User: The target is the ribosome-associated translation inhibitor RaiA from Flavobacteriaceae: MDVNFNYVHVKASSRLEEMTKDKLNKLKERYDFLVAAEVFFKTENSSSNEKGRICEIKLSLPGPLIFAASNQENFDQAINKCVSEVRSQLQKRKEKMMSHT

The starting binder is a nanobody: EVQLVESGGGVVQPGGSLRLSCAASGFISSYDSMYWYRQAAGIERELIAAIYANGSTYYVDSVKGRFTISRDNSENTMYLQMNSLRAEDTGLYYCARLSPRGSGSSGGGSGASWGQGTLVTVSS

Structure prediction before any mutation:
């Protein structure tokens, strides 16, 4: 599936892209109604400075809009959390689609 | 919070054209994704077009070559040019916006804004 990466004040990383593409393509295998994904990597300054590595995932579907965001200590954790959240939303969508057929 | 208002809907004959507008009450970032959905009577709304943050576009097969999505960020407005309209294009057209959220955002589903819809009727 097409995965579009956007970096906001973050240097592009092929490692992060490969990790994210692998996870999203596995979702596509289970949820074949997925159209496309947009992924944002960004950082945030905070007075607490406990986190600041943000991943956002926007999924395009024929039906609903699906979105998740996570702010973590590193991008690997942020990606994992975002993928987990969109997977949960995809499962709910798939269950709704099955109840209509 | 940004509010979205659709306009440009109306009654048109088959083969006709309409241009829908989606005006935002606030600033639209180049990082925002903008979408057009369509809902026919008795059917769940469906995604028909998108313009993504990187400028790439998506169209559902039933509208490819007939519909064009665009946006003008200086006017905080998105458009849908609809040509060669067909009876099956009749429905309520919604615009939607997803923007990147700031710090502390976690979990799913929050960050989308939807308009109220504009009605398009294609009838002879």

Where do they meet?

Model: The nanobody covers the target's strands, including polar Glu38, Lys58 and Ser60 and hydrophobic Phe40 and Phe67, and the loop from Leu61 to Leu65. Numbering is sequential along each chain, with no antibody scheme. Every structure and change in binding described here is computed rather than measured.

User: Each round alters the running best, initially the starting nanobody. What do Ala53Gly and Asn54Ala do together?

Model: In CDR2, Ala53 rests on target Phe40 and hydrogen-bonds through its backbone to target Glu38, while Asn54 lies against target Asn4. The pair gives a predicted loss. No reliable pose emerges. Trimming both side chains may remove useful packing, but their effects cannot be separated.

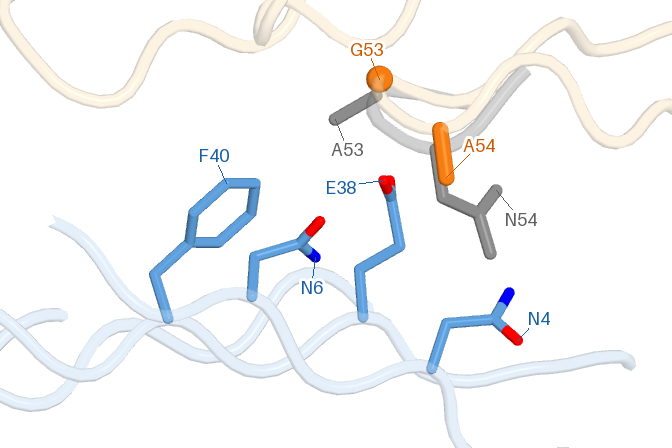
Ala53Gly and Asn54Ala on the earlier pose, with old side chains gray, new ones orange, and target Asn4, Asn6, Glu38 and Phe40 blue. These views use one predicted model apiece and draw its polar contacts as dashes; the text follows the consensus of the predictions, so the two can differ.

User: What about Arg101Phe?

Model: Arg101, in CDR3, only grazes target Lys42 and Glu56. The modelled interaction gets stronger, and this becomes the running best. Phe101 packs against target Lys42, although binder Leu47 loses its backbone hydrogen bond to target Pro62. A neutral ring probably suits the lysine's hydrocarbon stem better than another positive charge does.

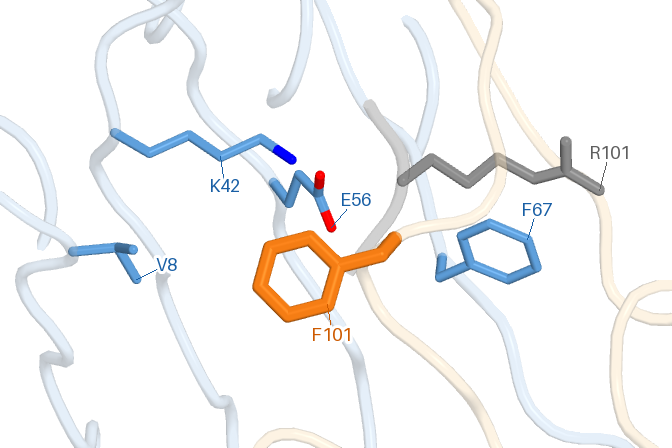
Arg101Phe beside target Val8, Lys42, Glu56 and Phe67.

User: And Ala53Asn?

Model: This replaces the alanine that meets target Glu38 and Phe40, and the calculation strongly disfavors it. The variant cannot be placed with confidence. A larger, polar amide may not fit where the methyl group sits.

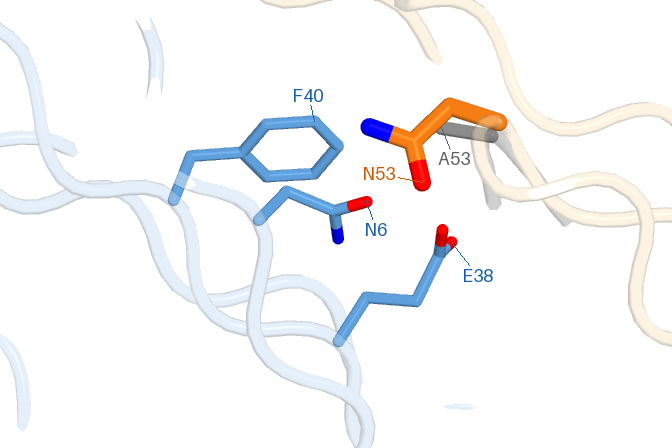
Ala53Asn on the earlier pose, near target Asn6, Glu38 and Phe40.

User: How does Tyr58Ala with Leu98Arg fare?

Model: Tyr58 in CDR2 leans on target Val35. Leu98 in CDR3 nestles against target Lys58, Leu65 and Phe67, with a backbone hydrogen bond to that lysine. The predicted loss is large, and the binding arrangement is uncertain. Removing a ring and placing positive charge beside a lysine could each contribute.

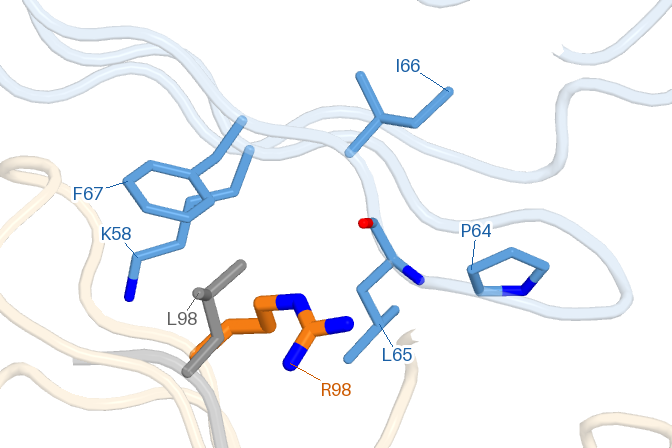
Leu98Arg on the earlier pose, near target Lys58, Leu65 and Phe67.

User: What happens with Gly108Pro and Gly111Ile?

Model: Both CDR3 glycines brush target Phe67, and Gly108 also skims target Leu65 and Gln89. Together the substitutions are expected to hurt badly. There is no dependable structure to inspect, but the loop may need glycine's flexibility or small size at one or both positions.

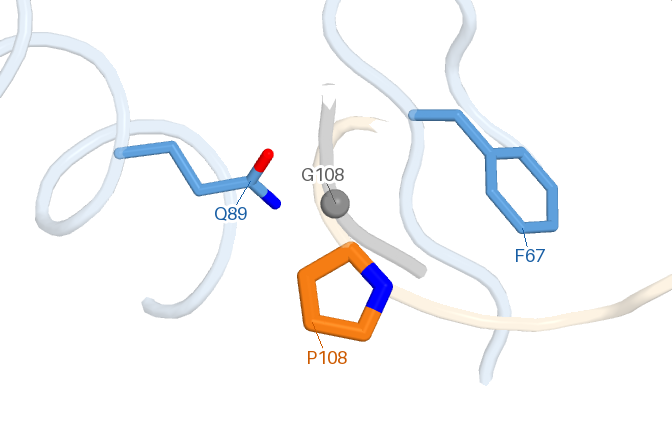
Gly108Pro with target Phe67 and Gln89.

User: What does Ala53Ile do?

Model: The running best still has alanine against target Phe40, its backbone bonded to target Glu38. With isoleucine the modelled interaction gets much weaker, and no pose is convincing. Since polar and hydrophobic replacements both lose, size is the likely problem.

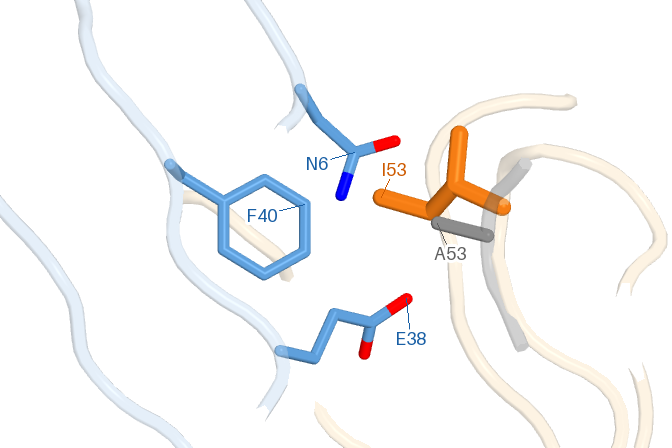
Ala53Ile with target Asn6, Glu38 and Phe40.

User: And Ser33Asn?

Model: Ser33, in CDR1, hydrogen-bonds to both Glu38 and Lys58 of the target. A large predicted loss follows, with the binder's placement unresolved. Asparagine can also form hydrogen bonds, but its longer reach probably mismatches this charged pair.

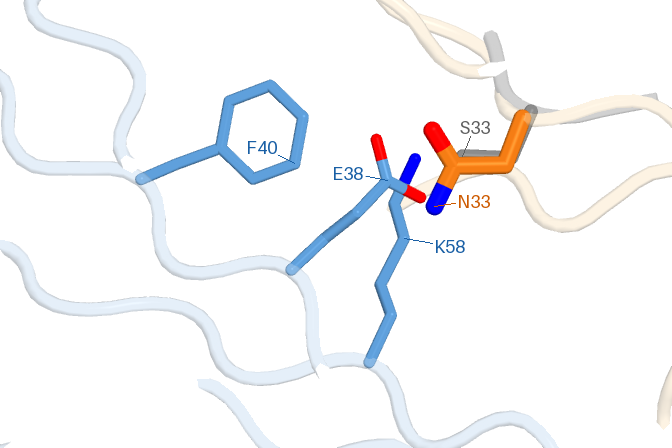
Ser33Asn on the earlier pose, near target Glu38, Phe40 and Lys58.

User: How about Tyr52Lys?

Model: Tyr52, in CDR2, lies across target Glu38 and hydrogen-bonds to target Ser60. Lysine is heavily disfavored by the calculation, which settles on no clear pose. A possible attraction to the glutamate apparently cannot replace the ring and its hydroxyl.

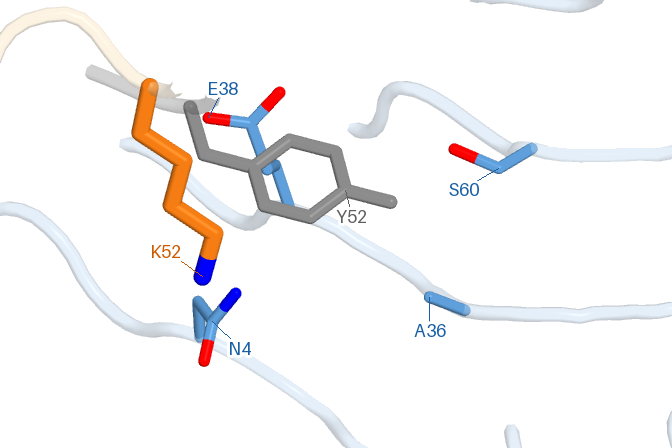
Tyr52Lys on the earlier pose, near target Asn4, Ala36, Glu38 and Ser60.

User: What comes of Tyr31Leu with Ser110Tyr?

Model: Tyr31 in CDR1 touches target Val8 and Phe40, and its backbone bonds to target Lys58. Ser110 in CDR3 has no lasting contact. The pair brings a predicted gain, and both join the running best.

Leu31 keeps the tyrosine's contacts, while Tyr110 reaches target Phe67. Binder Ala112 also meets that ring and binder Phe101 meets target Ala69, though binder Pro100 leaves target Phe40. Broader hydrophobic contact may explain the gain, but neither substitution can be credited alone.

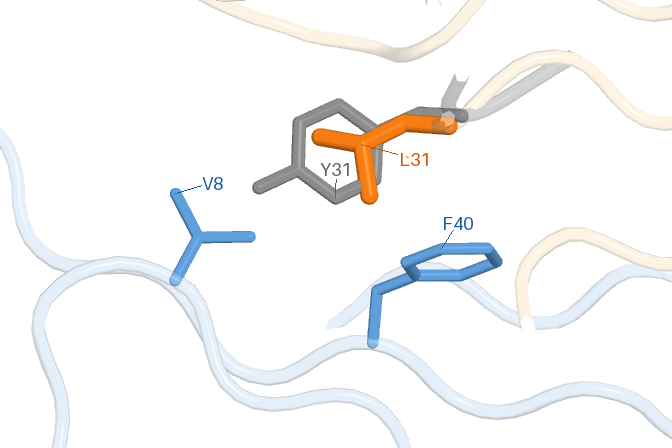
Tyr31Leu with target Val8 and Phe40.

User: What about Tyr52Val?

Model: This removes the tyrosine spanning target Glu38 and Ser60, and the modelled interaction weakens sharply. No trustworthy pose results. Valine is probably too short to cover that surface, and its side chain cannot hydrogen-bond.

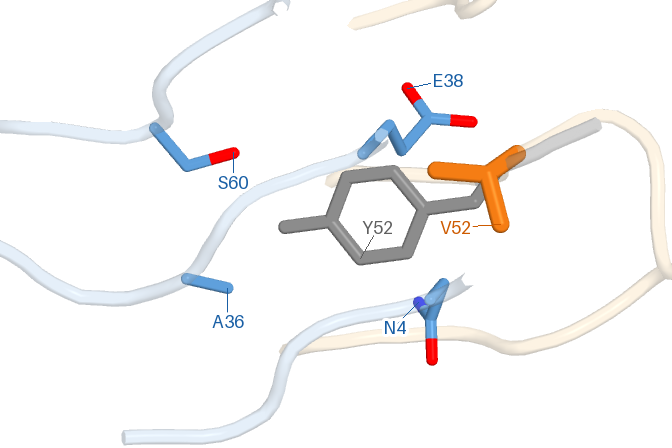
Tyr52Val on the earlier pose, near target Asn4, Ala36, Glu38 and Ser60.

User: And Ser33Pro?

Model: The serine links target Glu38 and Lys58. Proline is expected to hurt greatly, and the complex is poorly defined. It removes the hydroxyl and constrains the backbone, either of which could disrupt that link.

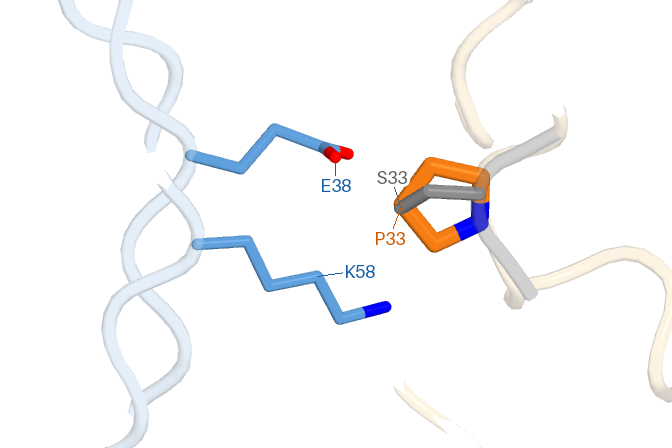
Ser33Pro on the earlier pose, near target Glu38 and Lys58.

User: How does Gly111Tyr fare?

Model: Gly111 makes only glancing contact with target Phe67. Even so, the predicted loss is large, with no secure pose to explain it. A bulky residue here may crowd CDR3 or change its shape, which would also fit the round containing Gly111Ile.

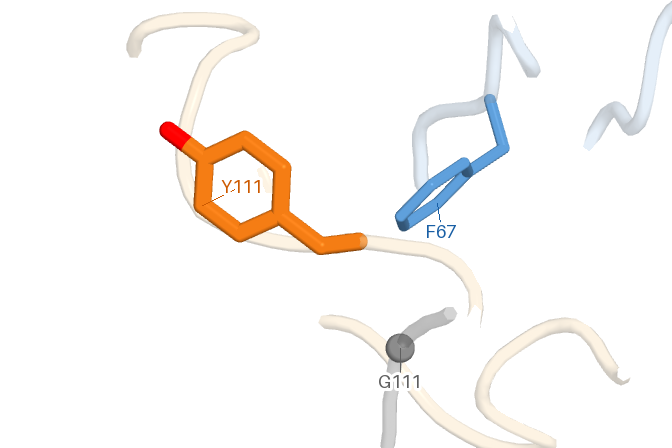
Gly111Tyr on the earlier pose, near target Phe67.

User: What does Phe101Thr do?

Model: In the running best, Phe101 lies against target Ile54, Glu56 and Ala69, and its backbone bonds to target Lys42 and Glu56. The modelled interaction gets weaker. Thr101 holds no consistent contact, suggesting that the large ring helps seat this part of CDR3.

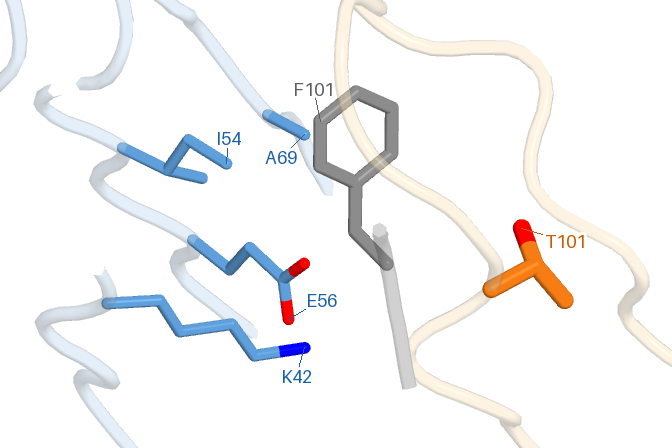
Phe101Thr with target Lys42, Ile54, Glu56 and Ala69.

User: And Pro100Ser?

Model: Pro100, in CDR3, now only brushes target Lys42 and Glu56. Serine is favored by the calculation and enters the running best. It hydrogen-bonds to target Glu56 and Lys58. Elsewhere, binder Tyr37 gains packing against target Pro62, and binder Phe101 loses its packing against target Glu56. The likely benefit is a small hydroxyl group engaging two charged residues, much as binder Ser33 does.

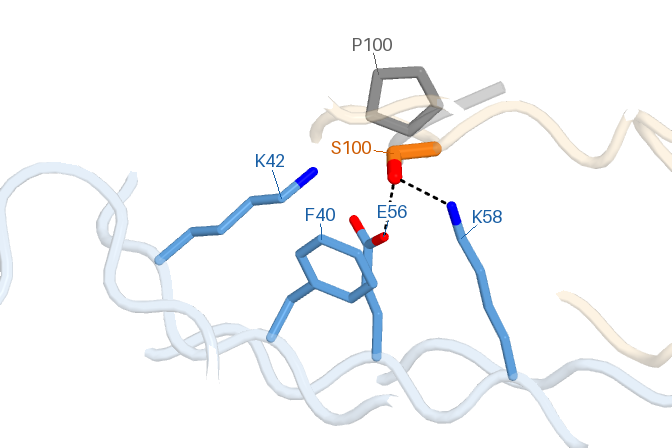
Pro100Ser with target Phe40, Lys42, Glu56 and Lys58.

User: What happens with Leu98Gly?

Model: Leu98 sits among target Lys58, Leu65 and Phe67. Removing its side chain gives a large predicted loss and leaves the pose in doubt. Glycine could in principle keep the backbone bond to the lysine, so the leucine's hydrophobic bulk probably matters, consistent with the round containing Leu98Arg.

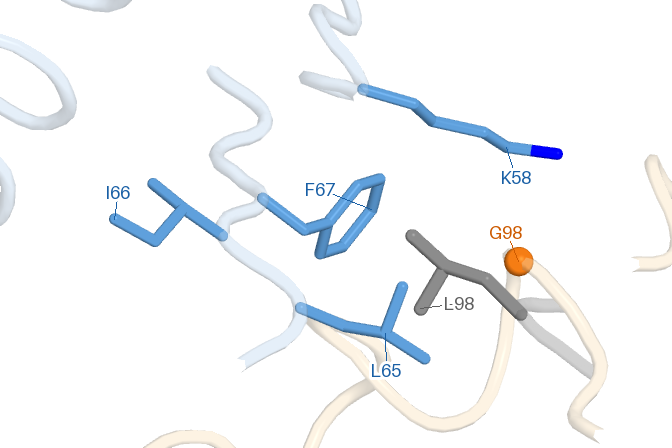
Leu98Gly on the earlier pose, near target Lys58, Leu65, Ile66 and Phe67.

User: How about Tyr52Leu?

Model: Tyr52 still covers target Glu38 and bonds to target Ser60. The calculation strongly disfavors leucine. Leu52 packs against target Asn4 and Glu38, but the bond to Ser60 is gone. Binder Tyr37 shifts from target Pro62 to Gly63, binder Glu44 loses contact with that glycine, and binder Asn54 gains a hydrogen bond to target Asn4. Taken with lysine and valine, this suggests that the position needs a ring and hydroxyl together.

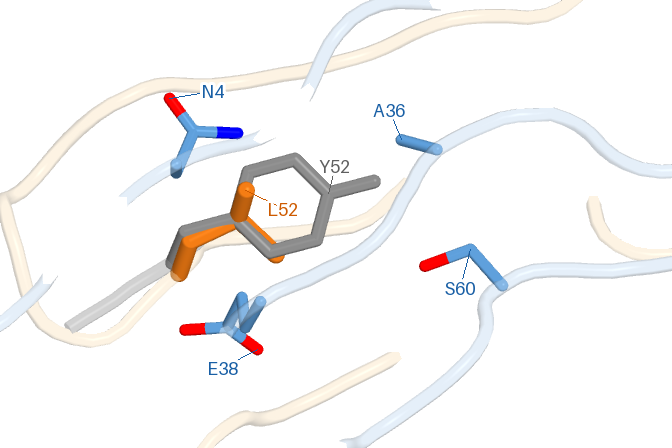
Tyr52Leu with target Asn4, Ala36, Glu38 and Ser60.

User: And Ser99Ala?

Model: Ser99, in CDR3, scarcely reaches target Lys58. Predicted binding is essentially unchanged, so the running best keeps serine. Ala99 makes only faint contact with target Glu56 and Lys58, and the hydroxyl seems to contribute little here.

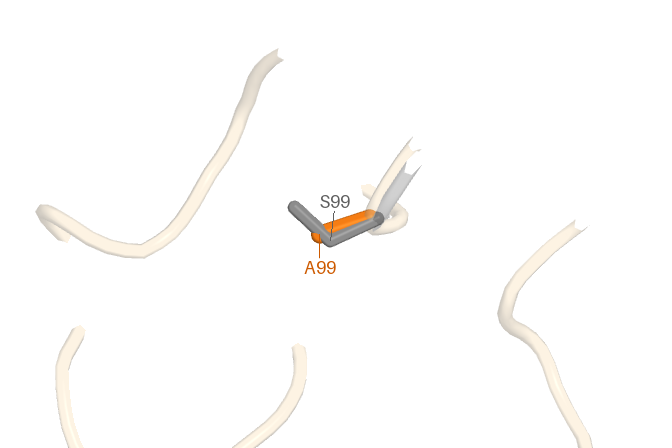
Ser99Ala, with no target residue close enough to draw.

User: What do Tyr35Arg and Ser103Asp do together?

Model: Tyr35 in CDR1 rests on target Leu65, while Ser103 in CDR3 lightly touches the target's Glu44. The modelled interaction becomes far weaker, without a credible pose. Arginine may spoil a hydrophobic contact and aspartate may repel the glutamate, but this round cannot tell the two apart.

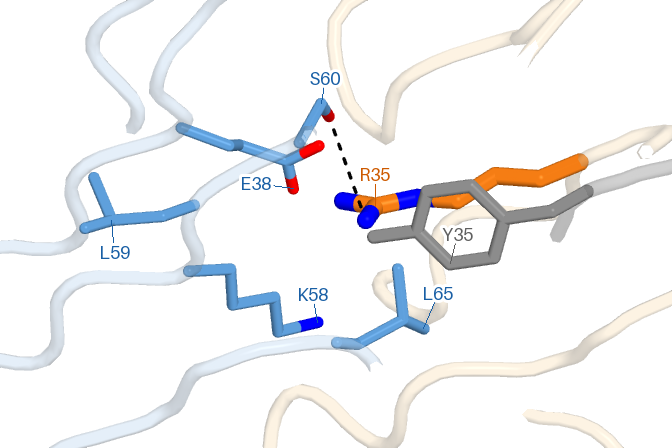
Tyr35Arg with target Glu38, Lys58, Ser60 and Leu65.

User: What about Ser33Tyr?

Model: Ser33 still bonds to target Glu38 and Lys58. Tyrosine is expected to hurt severely, and its contacts cannot be assigned reliably. Its hydroxyl sits much farther from the backbone, so, as with asparagine and proline, the likely cost is losing a short, well-placed hydrogen-bonding group.

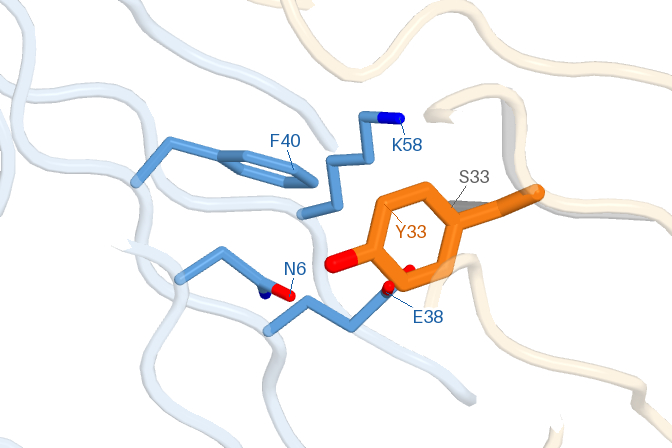
Ser33Tyr on the earlier pose, near target Asn6, Glu38, Phe40 and Lys58.

User: Which design comes out best overall?

Model: It is the one carrying Tyr31Leu, Pro100Ser, Arg101Phe and Ser110Tyr: EVQLVESGGGVVQPGGSLRLSCAASGFISSLDSMYWYRQAAGIERELIAAIYANGSTYYVDSVKGRFTISRDNSENTMYLQMNSLRAEDTGLYYCARLSSFGSGSSGGGYGASWGQGTLVTVSS

Its predicted gain over the start is large, and its interface is modelled with moderate confidence. Some earlier contacts do not persist in this model: binder Phe101 retains only its backbone bond to target Lys42, and binder Tyr110 shows no steady contact, so the packing explanations for those two remain tentative.

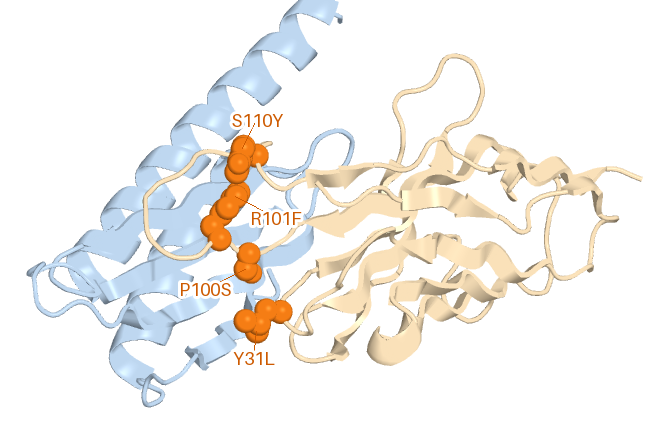
The whole final complex, with the target pale blue, the binder pale orange and side chains that differ from the start as orange spheres.

User: What does this target want from a binder?

Model: The predictions favor small hydroxyl groups facing its charged strand residues, with binder Ser33 bridging target Glu38 and Lys58, and binder Ser100 bridging target Glu56 and Lys58. Around these, they favor tyrosine at binder position 52 to reach target Ser60, a compact alanine at 53 against target Phe40, leucine at 98 against target Leu65 and Phe67, and phenylalanine over arginine or threonine at 101.

Binder Leu31 and Tyr110 are favored as a pair. Binder Tyr35, Tyr37 and Trp114 also surround target Leu65, and binder Glu44 forms a salt bridge with target Arg93, though no round isolates these four.

The calculations argue against bulk at binder positions 33, 53 and 111, proline at 33, giving up the tyrosine at 52, and stripping the side chain from 98. Arginine at 35 or 98 also looks unfavorable, although that evidence comes only from paired substitutions.